# Designing a minibinder against a Hahella flagellar basal body protein

The target, a flagellar basal body protein from Hahella or possibly one domain of it: MDLLTSVTSTLLNKSLDAAQLQQRLIAQNVANASTEGYRAMSLNFKAALQHIDSVANSSLNDADKVDRINNVNLDQFISLEEAAVKIELDEQILALNKNVINYQALLTAKSKLGGIMKSAINGGR

The starting design, a minibinder of 67 residues: DEEEEKEIKEDFKAALTLVRFMKSRGYSDEDKRGIVNFNIVVLRDNFPKYSDEVDSVEKELLSIVNQ

The predicted pose of the binder on its target:
Amino acid sequence: MDLLTSVTSTLLNKSLDAAQLQQRLIAQNVANASTEGYRAMSLNFKAALQHIDSVANSSLNDADKVDRINNVNLDQFISLEEAAVKIELDEQILALNKNVINYQALLTAKSKLGGIMKSAINGGR
Amino acid sequence: DEEEEKEIKEDFKAALTLVRFMKSRGYSDEDKRGIVNFNIVVLRDNFPKYSDEVDSVEKELLSIVNQ
């Protein structure tokens, strides 16, 4: 596997980790919607992906890109709501639907990369 | 592992809560099935060792959708 394919694969895997984190935050918000004083959490998915993408497109060599992306702490992109803000399940469903779209797009991109690699390994298309 | 088992149980609870809420609010069957299918895809991906448990919760979720 060449180093460019490794950076792209690492970027996609880390982006999938971000979507999975958002799913877990939504699950926690839903589980705690009636909990007094609970502060809803959300991942700024756009900011997380922009950060990961900026590393992938930087002037670093590919090995350093892979290391940097793998070491991104996604928790830095989590926002806490104020305790007085009610958790509305309709809003959590909307956030989930957005996360579904993001996750599916990332899985499609990952599947496409896998097909390219299979073609290269088999010596043809 | 004990932490992974706790995580999947929390995710099961969230999926059940959402689908029950959607049913109570009159969401379409298509919307409810969409939420079920996505949660199951993510659960299978995150918890491959728990396939039987995920299959069981999928049946429960679809039962709620179908009444």

The site is helical. One stretch of the target presents Gln20, Gln23, Arg24, Ala27 and Val30, and another presents Leu89, Asp90, Ile93, Leu96, Val100 and Tyr103. The binder meets them with its first two helices and the loop between.

All structures and binding changes here are a computational model's predictions, not observations. Each round makes one or more swaps in the binder and is compared with the best design so far.

1. What happens when F21Y+M22R+F38W are made together? The variant is predicted to bind worse. Originally, binder Phe21 and Met22 in the first helix rest against target Ile93, while Phe38 in the second lies among target Gln23, Leu96, Val100 and Tyr103. The variant cannot be placed reliably on the target, and no single swap can be blamed. The starting design stays.

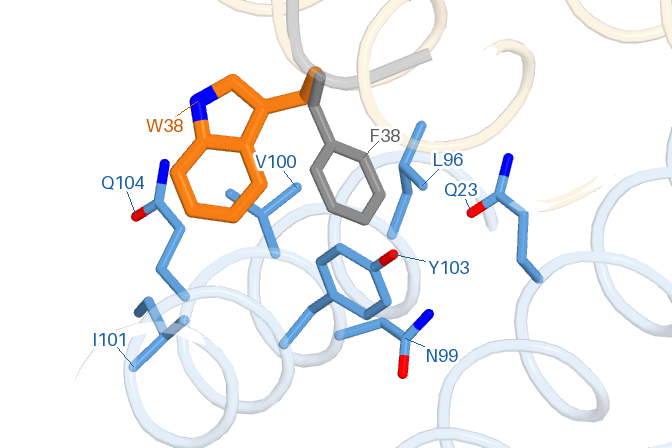
F38W, with the variant laid onto the earlier design's pose near target Gln23, Leu96, Val100 and Tyr103, showing the old side chain in gray, the new one in orange and target residues in blue. Only one of the repeated predictions is pictured each time, with dashes for its possible hydrogen bonds; the text follows the consensus of the predictions, so the two can differ.

2. How does F21D fare? Predicted affinity falls. The binder's Phe21 ring covers target Leu89, Asp90 and Ile93, whereas the aspartate variant has no dependable pose. A plausible reason is that it removes nonpolar surface and brings a negative charge toward Asp90. Phe21 remains.

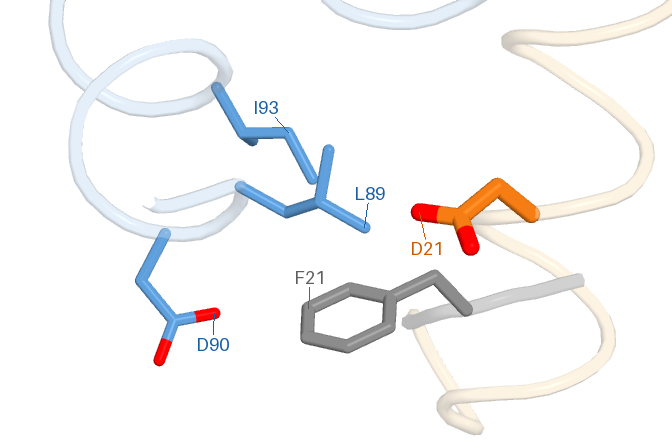
F21D beside target Leu89, Asp90 and Ile93.

3. What about F21M at the same position? This is predicted to weaken binding, again leaving the pose uncertain, so the swap is dropped. Methionine is nonpolar, but its flexible chain may be a poor substitute for a flat ring against target Leu89 and Ile93.

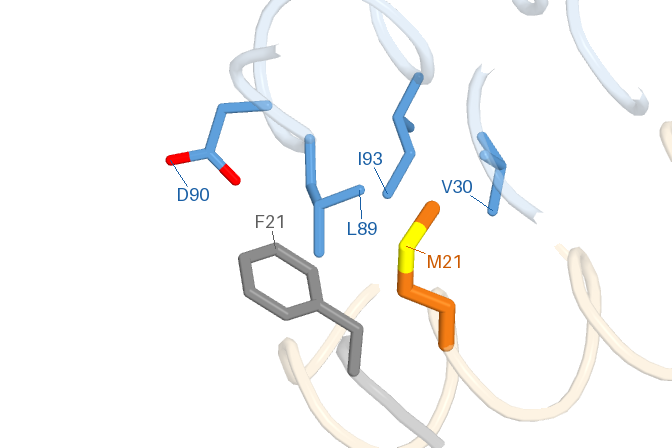
F21M near target Val30, Leu89, Asp90 and Ile93.

4. What does V42F do in the second helix? It is predicted to strengthen binding greatly. Binder Val42 reaches only target Gln23, while phenylalanine extends to Gln20 and Tyr103 as well. The broader packing seems to outweigh a lost hydrogen bond from binder Asn39 to target Gln23. This becomes the best design so far.

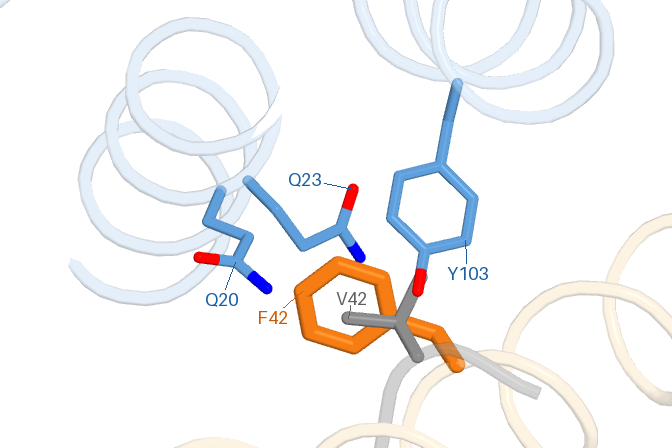
V42F with target Gln20, Gln23 and Tyr103.

5. With Phe42 in place, what comes of F21Y alone? Predicted affinity rises, and the swap is kept. Tyrosine preserves the ring's contacts with target Leu89, Asp90 and Ile93, and adds a hydrogen bond to Asp90, although binder Arg25 loses its salt bridge to that residue. A ring with a polar tip appears to suit this partly greasy, partly charged patch.

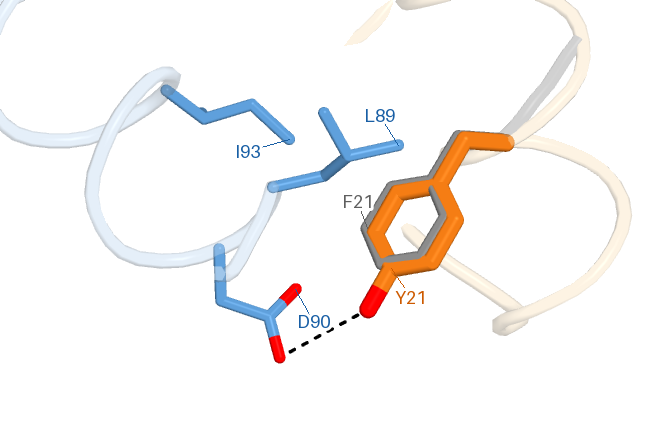
F21Y alongside target Leu89, Asp90 and Ile93.

6. How does N46M, further along the second helix, turn out? It is predicted to impair binding. Binder Asn46 forms a hydrogen bond with target Gln20, and methionine merely leans against it. Losing that polar pairing is the likely cost, and Asn46 stays.

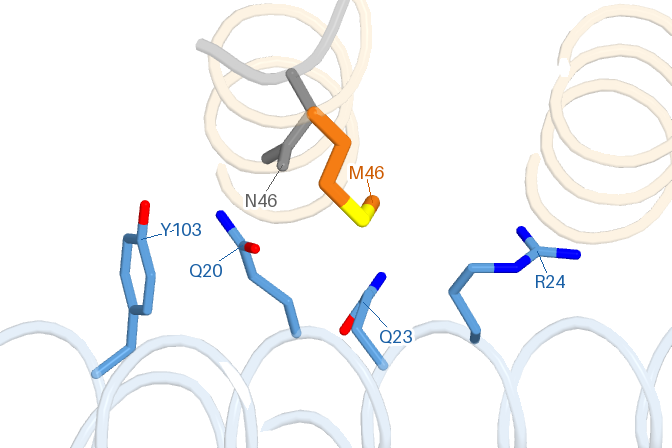
N46M near target Gln20, Gln23, Arg24 and Tyr103.

7. What follows from D11F in the first helix? The design is predicted to bind better. Binder Asp11 forms a salt bridge with target Arg24 in the starting design, but by now it only grazes Ala27. Phenylalanine lies against target Gln23, Arg24 and Ala27, probably exploiting the nonpolar stems of the long polar side chains. Binder Asp45 loses its hydrogen bond to target Tyr103. The swap is carried forward.

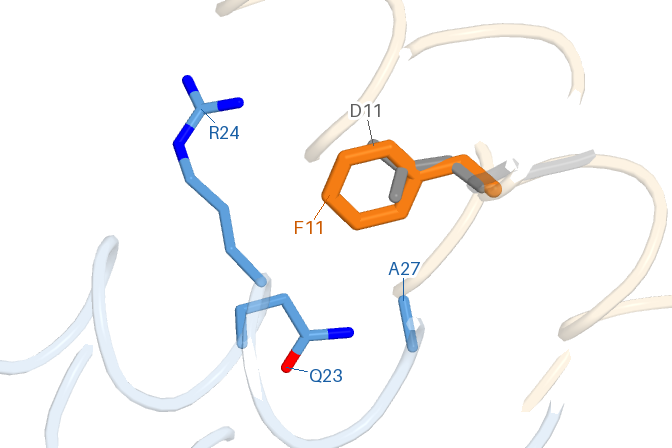
D11F with target Gln23, Arg24 and Ala27.

8. What is the effect of A14G? Predicted affinity falls sharply. The methyl group of binder Ala14 nestles against target Ala27 and Val30, which glycine hardly reaches. Glycine probably leaves a gap and may also loosen the first helix. Alanine is retained.

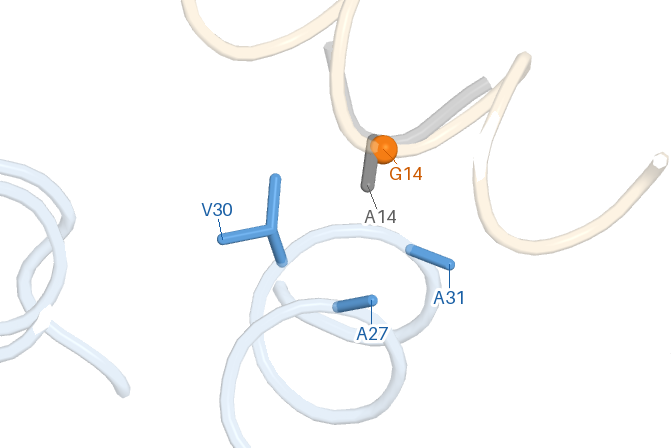
A14G facing target Ala27, Val30 and Ala31.

9. How do E7I+L18I+F42L work as a set? They are predicted to weaken binding greatly and are discarded. Binder Ile7 still touches target Arg24 but cannot form the glutamate's salt bridge. Ile18 keeps leucine's partners, target Val30 and Ile93, while Leu42 holds Gln23 but loses Gln20 and Tyr103. Elsewhere, binder Lys13 loses its hydrogen bond to the backbone of target Ala31. The round cannot apportion the damage.

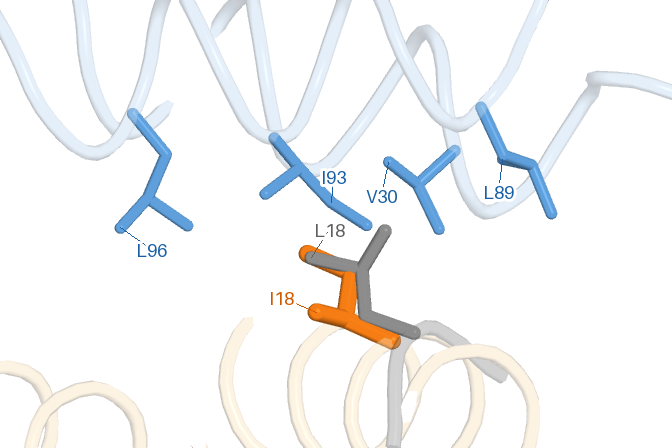
L18I among target Val30, Leu89, Ile93 and Leu96.

10. Where does F42A lead? The variant is predicted to bind much worse, so Phe42 stays. Where the ring spans target Gln20, Gln23 and Tyr103, alanine only brushes Gln23, and binder Asn46 also loses its hydrogen bond to Gln20. The ring seems to fill space that a methyl group cannot.

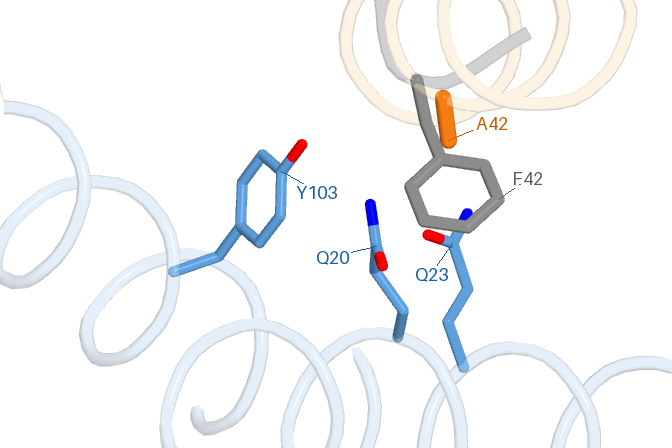
F42A near target Gln20, Gln23 and Tyr103.

11. What does L18V do to the design? It is predicted to impair binding and is set aside. Both side chains contact target Val30 and Ile93, so the list of partners does not explain the result. The shorter, branched valine may fit less snugly between them.

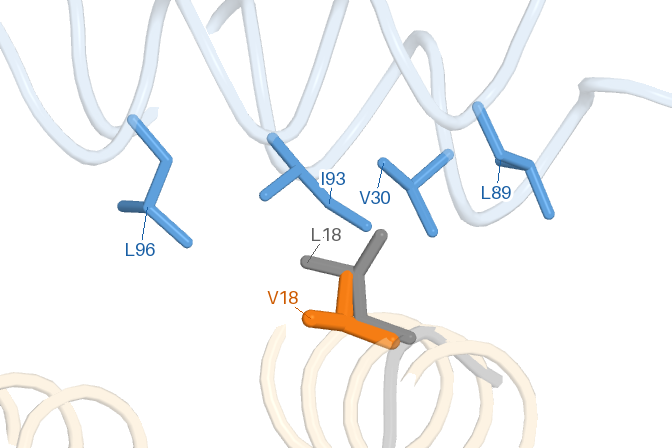
L18V among target Val30, Leu89, Ile93 and Leu96.

12. Does I64L, in the third helix, make a difference? Predicted affinity is essentially unchanged. Neither side chain makes lasting contact with the target, which fits a neutral result for so mild a swap. The best design so far keeps Ile64.

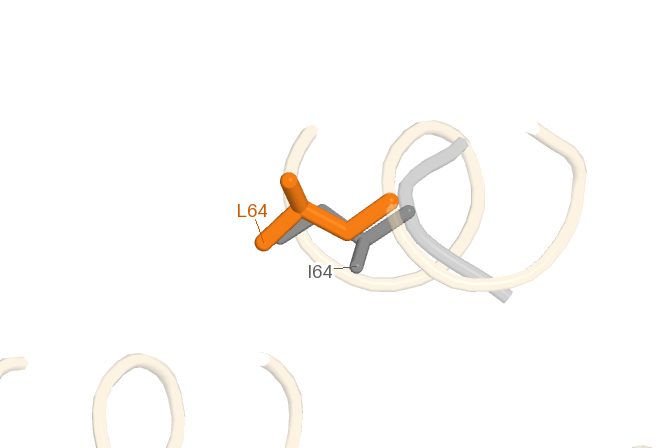
I64L, with no target residue near enough to draw.

13. And the charge reversal D29K, in the second helix? The variant is predicted to bind about as well as before. Binder residue 29 has no regular partner on the target with either charge, so the reversal seems to matter little. It is not adopted.

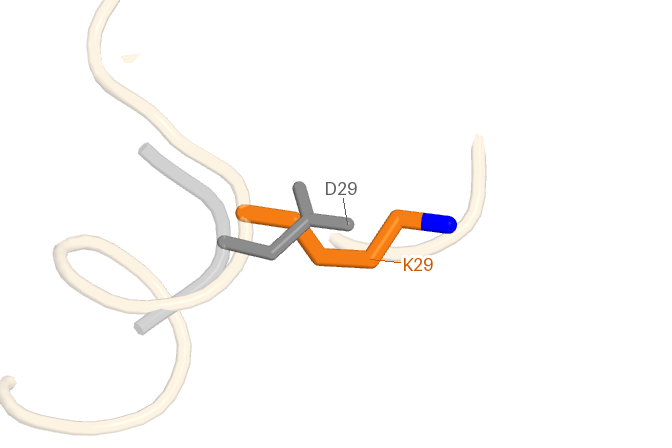
D29K, with no target residue within drawing range.

14. What happens when F42V restores the original residue? Predicted affinity falls. Valine keeps target Gln23 but gives up the ring's packing against Gln20 and Tyr103. Hydrogen bonds appear from binder Asn39, Asp45 and Asn46 to target Gln23, Gln20 and Arg24 respectively, yet apparently do not compensate. Phe42 is retained.

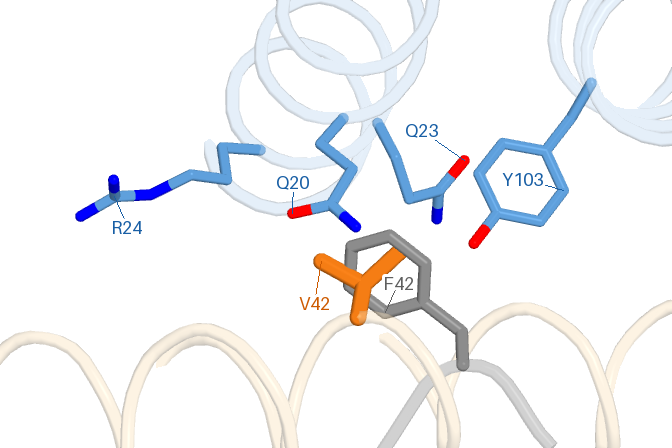
F42V beside target Gln20, Gln23, Arg24 and Tyr103.

15. How is A14I received? It is predicted to impair binding severely, and Ala14 stays. Isoleucine adds target Ala31 to alanine's partners, Ala27 and Val30, but the surrounding contacts rearrange. Some form, while binder Phe11 loses target Gln23 and binder Lys13 loses its hydrogen bond to Ala31. Together with the glycine result, this suggests a tight space sized for a methyl group.

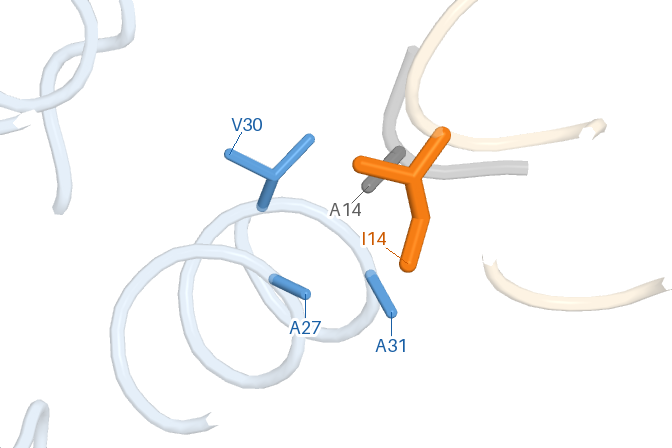
A14I facing target Ala27, Val30 and Ala31.

16. What do T17Q+L18M+Y21I do in the first helix? Predicted affinity falls steeply, and none is kept. Binder Gln17 touches target Val30 as threonine does, and Met18 keeps Val30 but trades Ile93 for Leu96. Ile21 retains target Leu89 and Ile93 but loses Asp90. Binder Tyr27, in the loop, also loses its hydrogen bond to Asp90, though Arg25 regains its salt bridge. Disruption around Asp90 may contribute, but the swaps cannot be judged separately here.

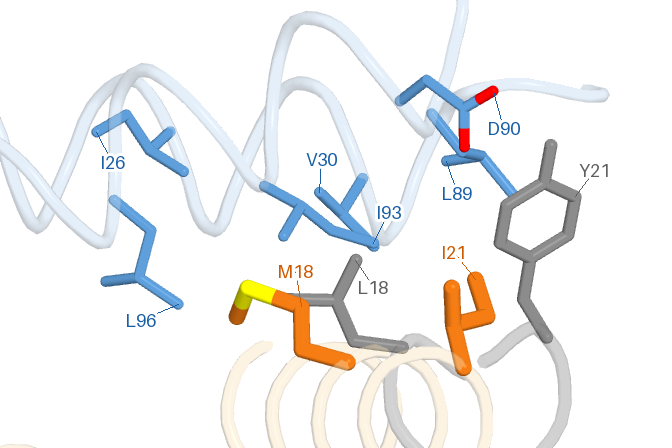
L18M+Y21I near target Val30, Leu89, Asp90, Ile93 and Leu96.

17. What does L18K bring? This design is predicted to bind far worse, and its position on the target becomes uncertain. Binder Leu18 sits against the nonpolar target residues Val30 and Ile93, where burying a charged lysine would probably be costly. Leucine remains.

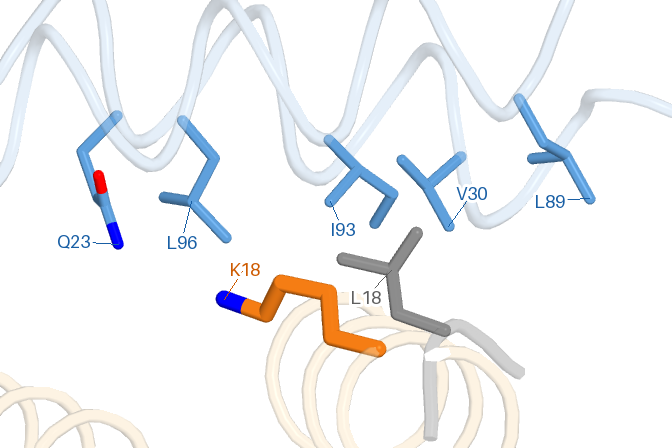
L18K near target Gln23, Val30, Leu89, Ile93 and Leu96.

18. How do E7D+E10T+V41M perform together? They are predicted to improve binding. In the first helix, binder Asp7 preserves the salt bridge with target Arg24, and Thr10 touches Ala27 in addition to the glutamate's partner, Gln28. In the second, Met41 reaches target Tyr103, where valine has no consistent contact. Added packing may explain the gain, though no swap is tested alone. All three enter the best design so far.

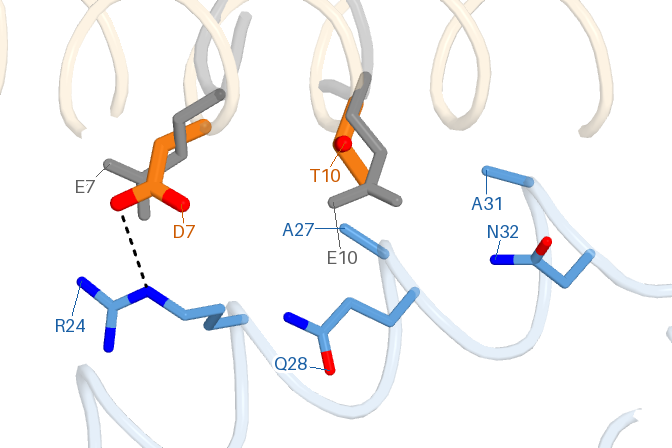
E7D+E10T near target Arg24, Ala27, Gln28 and Ala31.

19. What is the result of Y21V? It is predicted to weaken binding. Valine keeps target Leu89 but loses Ile93 and the hydrogen bond to Asp90. Binder Arg25 pairs with Asp90 again and Phe38 regains target Leu96, seemingly without making up for the missing ring. Tyr21 stays.

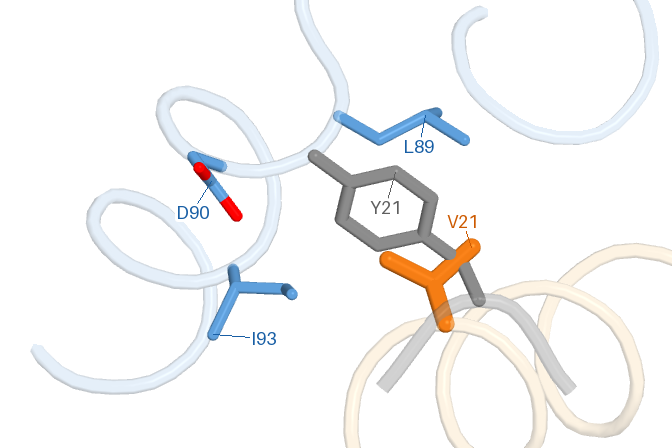
Y21V beside target Leu89, Asp90 and Ile93.

The best design overall comes from round 18 and carries E7D+E10T+D11F+F21Y+V41M+V42F. It is predicted to bind far better than the starting design, with a confidently modelled interface.

Its sequence: DEEEEKDIKTFFKAALTLVRYMKSRGYSDEDKRGIVNFNIMFLRDNFPKYSDEVDSVEKELLSIVNQ

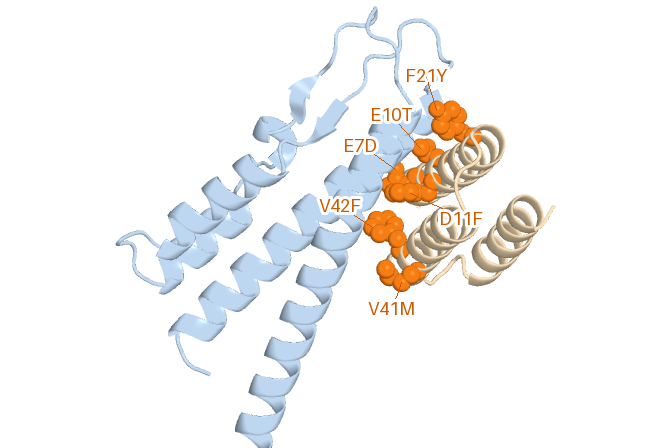
The final complex, with the target in pale blue, the binder in pale orange and the side chains that differ from the start as orange spheres.

What does this target want from a binder? The predictions favor aromatic rings at three binder positions: Phe42 across target Gln20, Gln23 and Tyr103; Phe11 against Gln23, Arg24 and Ala27; and Tyr21 over Leu89 and Ile93, with a hydrogen bond to Asp90. Between them, exact size seems to matter, with alanine preferred at binder position 14 and leucine at 18, both next to target Val30.

At the edge, the predictions favor binder Asn46 as a polar partner for target Gln20. The best design also has an acidic residue at 7 paired with target Arg24, along with Thr10 and Met41, though these are supported only as a group. Binder Tyr27 and Phe38 remain in the interface but are never varied alone.

The predictions argue against shrinking residue 42, removing the ring at 21, putting glycine or a bulky side chain at 14, and shortening or charging residue 18. The swaps tried away from the interface, at binder positions 29 and 64, offer no predicted gain.